Side chains at the interface of a minibinder and an acyl carrier protein

A serine, set between an aspartate and a methionine at the start of a helix, is the landmark of this site on the acyl carrier protein from Roseateles. Beside it lie a hydrophobic patch and a run of acidic residues. The binder is a 66-residue minibinder with two helices joined by a loop. Every structure and outcome here is a computed prediction, and none comes from an assay.

Target sequence: MSINNALREVLAETLAIDTERFVAGTPLLGAVPELDSMGVTALIIAMEQRFSIQIADEDVGAQILASMGSLENYVCARLSGWGNA

Starting binder: SNHTPAGKLREIRRQMRVTDRKFRALLADGEAKGTMDDADFHRQFVPLFKEAKPLVAAEARVLAEN

Here is the predicted structure of the unmutated complex.
Amino acid sequence: MSINNALREVLAETLAIDTERFVAGTPLLGAVPELDSMGVTALIIAMEQRFSIQIADEDVGAQILASMGSLENYVCARLSGWGNA
Amino acid sequence: SNHTPAGKLREIRRQMRVTDRKFRALLADGEAKGTMDDADFHRQFVPLFKEAKPLVAAEARVLAEN
């Protein structure tokens, strides 16, 4: 399963929303009402479990949560090791 | 009382609402100023995430026990 499809599933399951039409430009933080302070926390935990990555608290911010694409890019970087630099 | 499961949830959820209010205020300010990708915004965002983590864990624990 692609990282994009897996991430859409994680969002849908965690926030109880329909993500079938989410694309790279789809805004998340500020645009998805379910993505409040508790929703962000639940999403981060679910992403760590689904992708077997560790997400530093300091990484959790508007930059990675801005859009579907920014969130996917973060996951891709963590899986490839490029995000550590 | 805050010692019962319902009382514990009520207190946890009260704190969650406080954190959510701060979160929404930060988002509204960042959107109005166009500063959500700014280092200052990030420095304000991370502590709210850290505040939310123990609340999510505490709620889950009380629900699992009851």

Each mutant is built on the template, meaning the best design so far, and is compared with it. Substitutions are always in the binder.

1. F45->A + L55->A gives a large predicted loss. On helix 2, binder F45 lies against target L29, V60, G61 and L65, a patch that alanine cannot reach, while binder L55 only grazes target M38. Binder F49 also loses target T41 and I44. The missing ring is the likelier cause, though the substitutions are not tested separately.

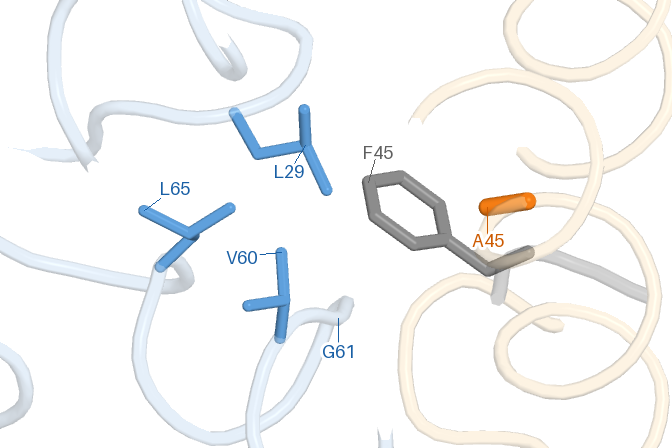
F45->A with target L29, V60, G61 and L65, showing the old side chain in gray, the new one in orange and target residues in blue. These views use one predicted model apiece and draw its polar contacts as dashes; the text counts only contacts that most of the models share.

2. With K50->R, predicted affinity increases. The lysine on helix 2 simply rests against target D57; arginine keeps that contact and forms salt bridges with target D57 and E58. The charge is the same, so the benefit probably comes from the reach and breadth of the guanidinium group, which can span neighboring carboxylates. This mutant becomes the template.

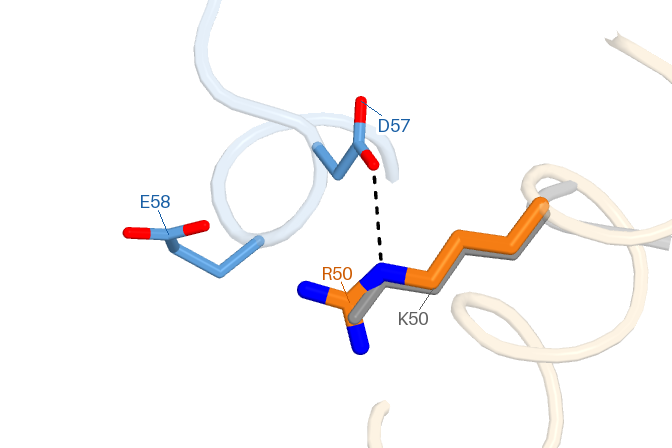
K50->R with target D57 and E58.

3. D37->G + A52->M makes computed binding go up. On helix 2, alanine reaches only target M38, whereas methionine also covers target S37 and T41, plausibly filling spare room. Binder position 37, in the loop, skims target Q63 either way. Binder T19 and D20 give up some contacts, and neither substitution can be credited alone. Both are carried forward.

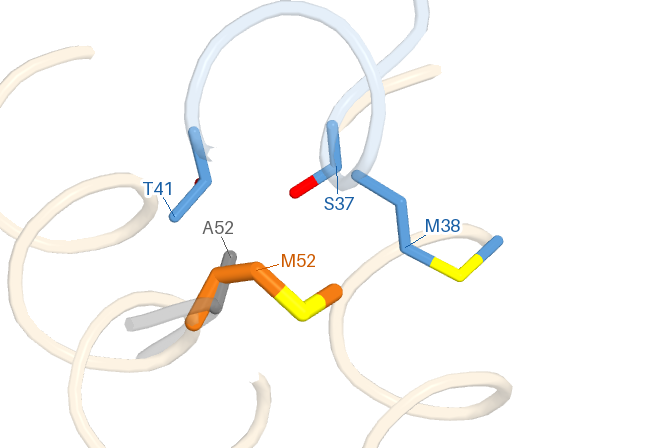
A52->M with target S37, M38 and T41.

4. The mutant F23->L + F41->A is much less likely to bind, by the model. Leucine on helix 1 still meets target D36 and S37, but alanine on helix 2 loses target A62, and binder M36 comes away from target L29. Removing both rings may loosen the packing near the binder's loop.

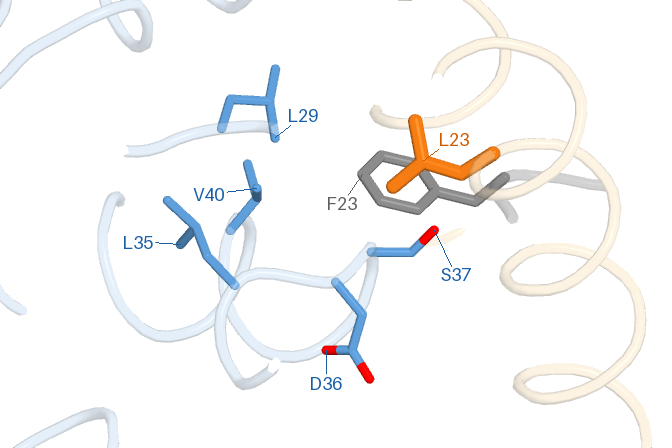
F23->L with target L29, L35, D36, S37 and V40.

5. After M16->L + M52->F, predicted affinity decreases sharply. Leucine on helix 1 keeps the contact with target M38, but phenylalanine retains only target S37, losing M38 and T41. A rigid ring seems to follow this surface less well than a flexible methionine, although the leucine may share the blame.

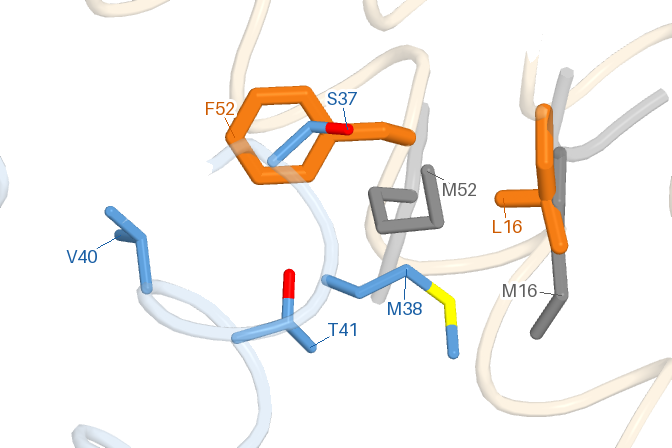
M16->L and M52->F with target S37, M38, V40 and T41.

6. D20->Y + F23->Q brings a large predicted loss. In the template, binder D20 hydrogen bonds to the backbone of target S37, and binder F23 leans on target D36 and S37. The mutant cannot be placed on the target with confidence, so there are no new contacts to interpret.

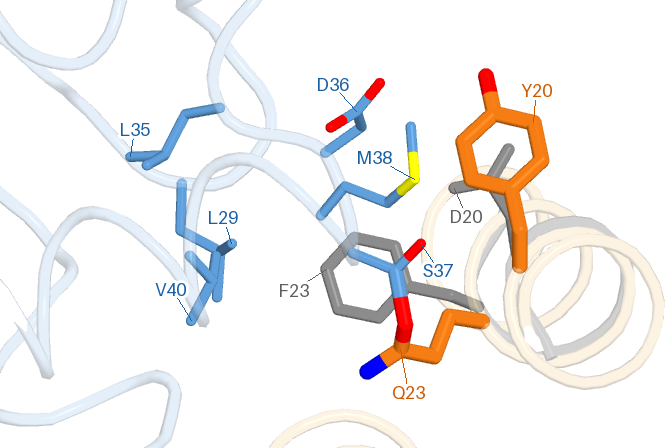
D20->Y and F23->Q with target L29, D36, S37 and M38.

7. With H42->F + F45->M, the binder is predicted to bind more weakly. The new ring on helix 2 trades histidine's hydrogen bond to the backbone of target E58 for contact with target L29, G61, Q63, L65 and A66. Methionine keeps only target L29 from the patch that binder F45 covers. A ring one turn away apparently does not make up for these losses.

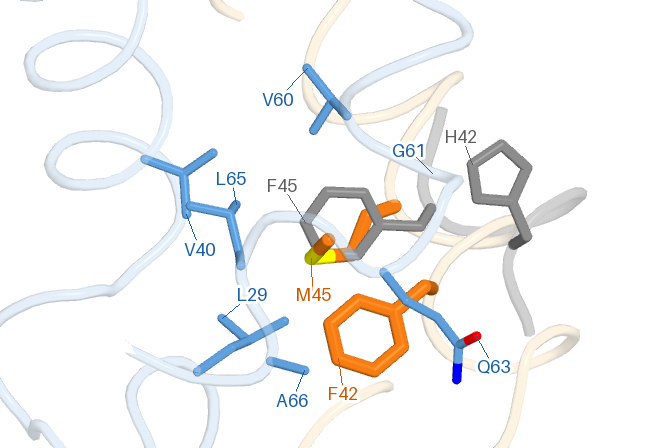
H42->F and F45->M with target L29, V60, G61, Q63, L65 and A66.

8. For F41->N + L48->F, computed binding goes down steeply. Asparagine loses target A62, while position 48 on helix 2 remains at the fringe of target S37. Binder H42 loses its hydrogen bond and binder F45 leaves target V60 and G61, which suggests that F41 helps position its neighbors.

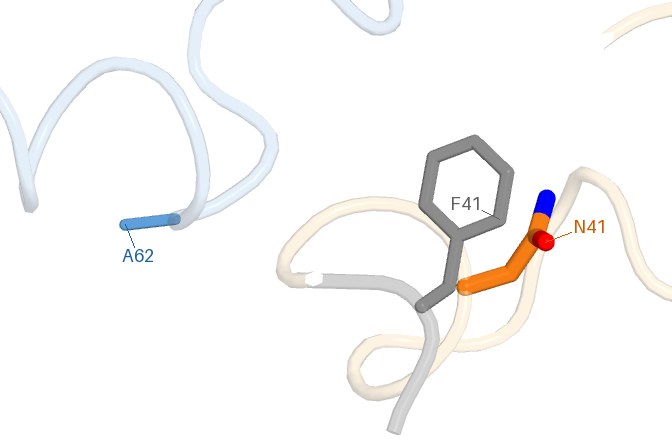
F41->N with target A62.

9. H42->S + F45->Q + V46->A is predicted to bind far more weakly. The hydrogen bond to target E58 disappears, and all three new side chains only brush the target. Smaller or more polar residues on this face of helix 2 presumably leave the patch around target L29 and V60 poorly covered.

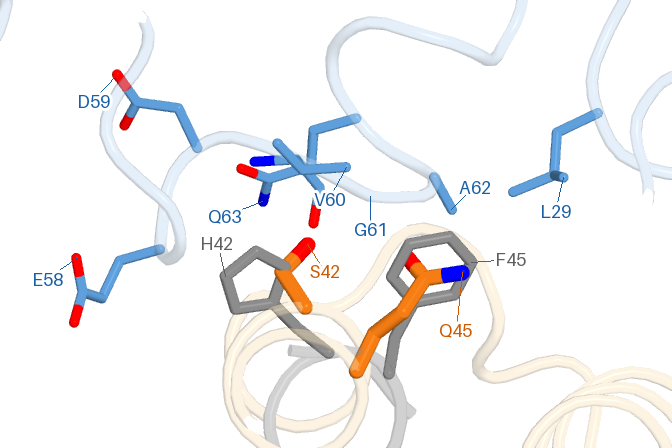
H42->S and F45->Q with target L29, E58, V60, G61 and A62.

10. A58->L leaves predicted affinity about the same. Neither side chain at this helix 2 position makes lasting contact with the target, so the added bulk seems to have nothing to act on. The template keeps its alanine.

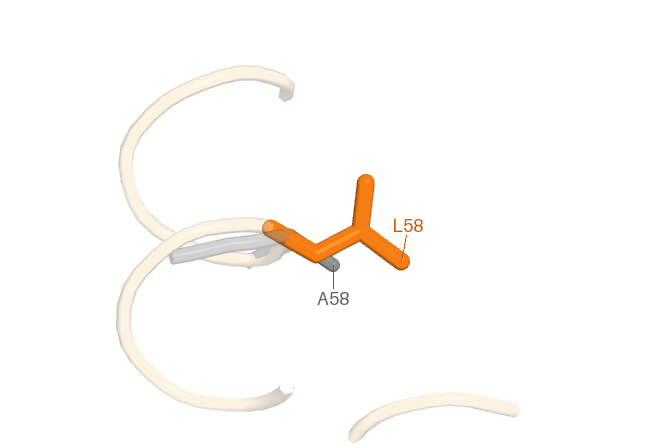
A58->L, with no target residue close enough to be drawn.

11. H42->M + L48->Q + M52->N makes the binder much less likely to bind, by the model. Binder M42 touches target G61 in place of the hydrogen bond to target E58, and binder Q48 makes no stable contact. Binder N52 hydrogen bonds to target T41 and the S37 backbone, but binder F41 and F45 lose target A62 and L65, respectively. The new bonds may not repay the lost packing and the cost of stripping water from an amide.

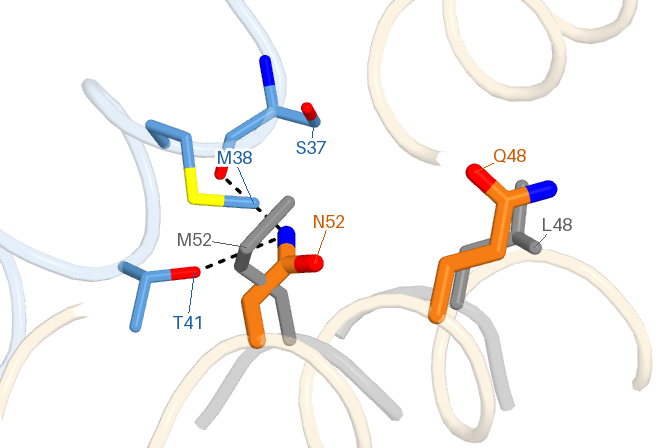
L48->Q and M52->N with target S37, M38 and T41.

12. With F41->L alone, computed binding goes down. Leucine is hydrophobic, yet it does not hold target A62. As in mutant 8, binder H42 loses its hydrogen bond and binder F45 slips off target V60 and G61. This supports the inference that the ring at 41 braces the nearby interface.

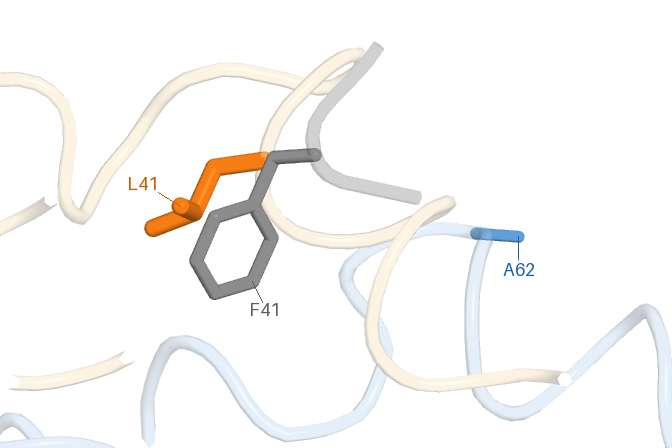
F41->L with target A62.

13. H3->L leaves computed binding essentially unchanged. The position lies in the binder's N-terminal loop, where neither histidine nor leucine engages the target. The template stays as it is.

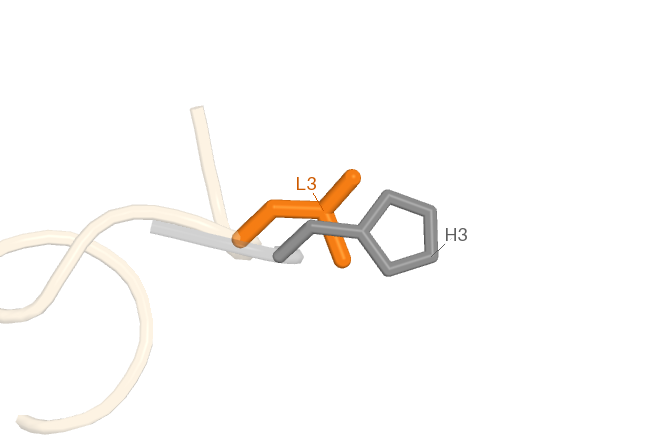
H3->L, with no target residue near enough to show.

14. E31->Y causes a large predicted loss. The glutamate on helix 1 hardly reaches target G30, whereas tyrosine settles against target L29 and A62. Meanwhile binder M36 and F45 both lose target L29, and F45 also loses target L65. The tyrosine appears to compete for surface already in use, so a new contact need not be a net benefit.

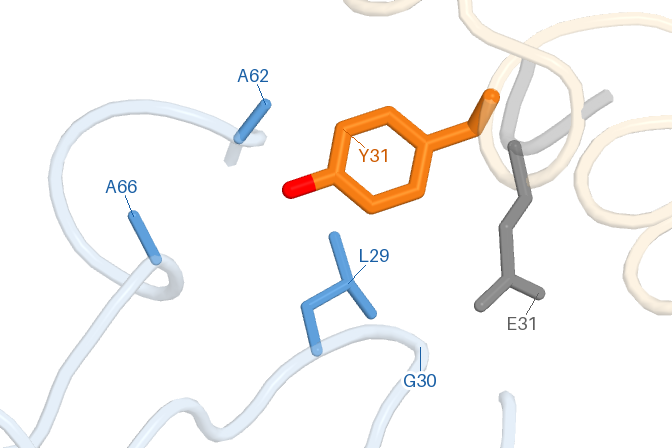
E31->Y with target L29, G30, A62 and A66.

15. With D20->N + A60->E + L63->E, the binder is predicted to bind more tightly. Binder D20 sits near the like charge of target D36. Neutral asparagine hydrogen bonds to that aspartate, keeps the bond to the target S37 backbone and reaches target M38, while binder F23 gains target L29. The new glutamates on helix 2 make no lasting target contact, so relief of repulsion is the likeliest explanation, though it is not isolated. All three substitutions enter the template.

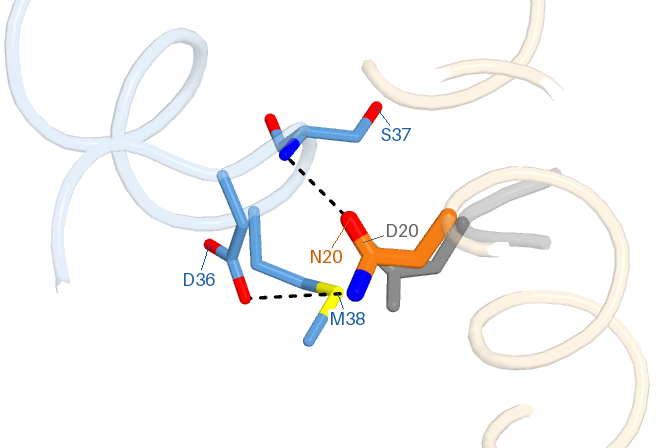
D20->N with target D36, S37 and M38.

16. On making M36->L, predicted affinity decreases greatly. From the binder's loop, methionine lies against target L29 and A62, both of which leucine scarcely reaches. Binder N20 also loses target M38. The position seems to need the length and flexibility of an unbranched chain as well as hydrophobicity.

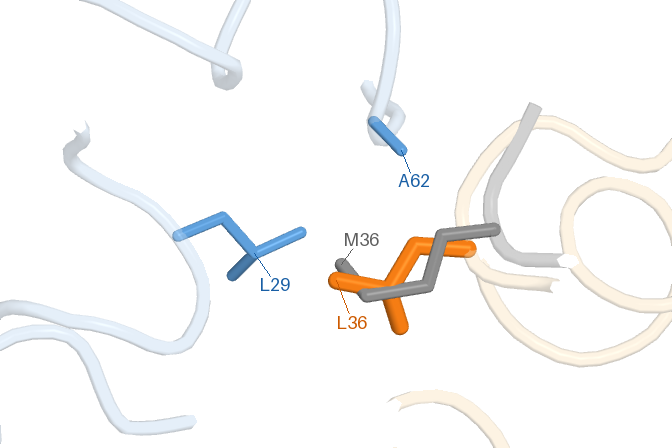
M36->L with target L29 and A62.

17. T4->P + G7->E + A58->L gives a predicted loss. These binder positions, in the N-terminal loop, helix 1 and helix 2, have no stable target contact before or after. Binder N20 loses target M38, but the contacts do not otherwise explain the result.

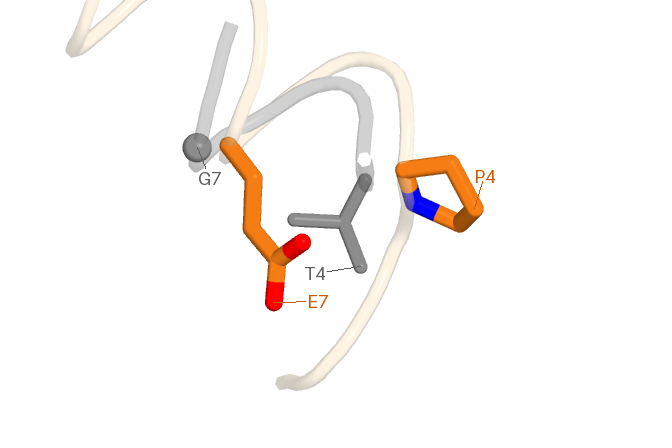
T4->P and G7->E, with no target residue close enough to be drawn.

18. For H3->L + M36->L + A58->L, computed binding goes down sharply. Binder L36 again only grazes target L29 and A62, while binder N20 and F23 lose target M38 and L29, respectively. The other two substitutions lie off the interface and are each neutral on an earlier template, so mutant 16 points to M36->L as the cause.

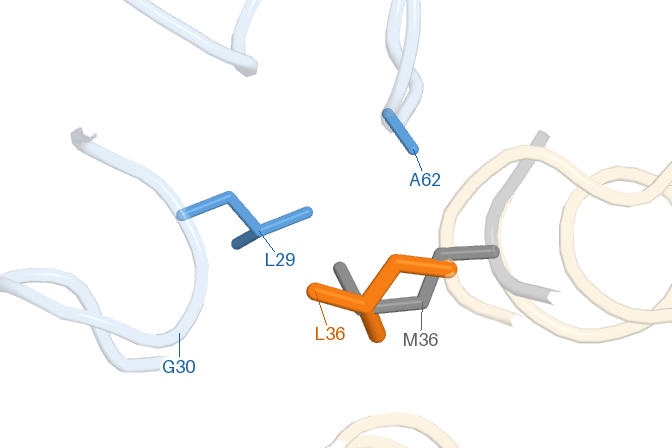
M36->L with target L29, G30 and A62.

The best design overall is mutant 15, which carries D20->N + D37->G + K50->R + A52->M + A60->E + L63->E relative to the start. It is predicted to bind far more tightly than the starting binder, and its interface is modelled with confidence.

Final binder: SNHTPAGKLREIRRQMRVTNRKFRALLADGEAKGTMGDADFHRQFVPLFREMKPLVAAEERVEAEN

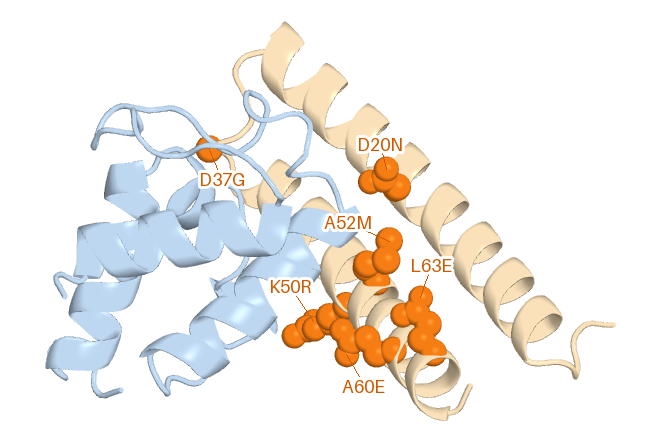
The whole final complex, with the target in pale blue, the binder in pale orange and the side chains that differ from the start as orange spheres.

The predictions favor a hydrophobic center built from particular shapes. Binder F45 covers target L29, V60, G61 and L65, with the ring of binder F41 on target A62 and the slender binder M36 across target L29 and A62. Binder F23 adds cover on target L29, D36 and S37, and a flexible methionine at binder 52 suits target S37, M38 and T41. Binder F49 meets target T41, I44, D57 and V60, although no mutant tests it.

Around that center, the predictions favor polar groups matched to the target: a neutral amide at binder 20 beside target D36 and S37, and arginine at binder 50 across target D57 and E58. Binder H42 supplies a hydrogen bond to the target E58 backbone, though it is only ever replaced alongside other residues. They disfavor shrinking the aromatic residues or making them polar, leucine at binder 36 or 41, and a bulky ring at binder 31 that crowds existing contacts, and they show no benefit from adding leucines away from the interface.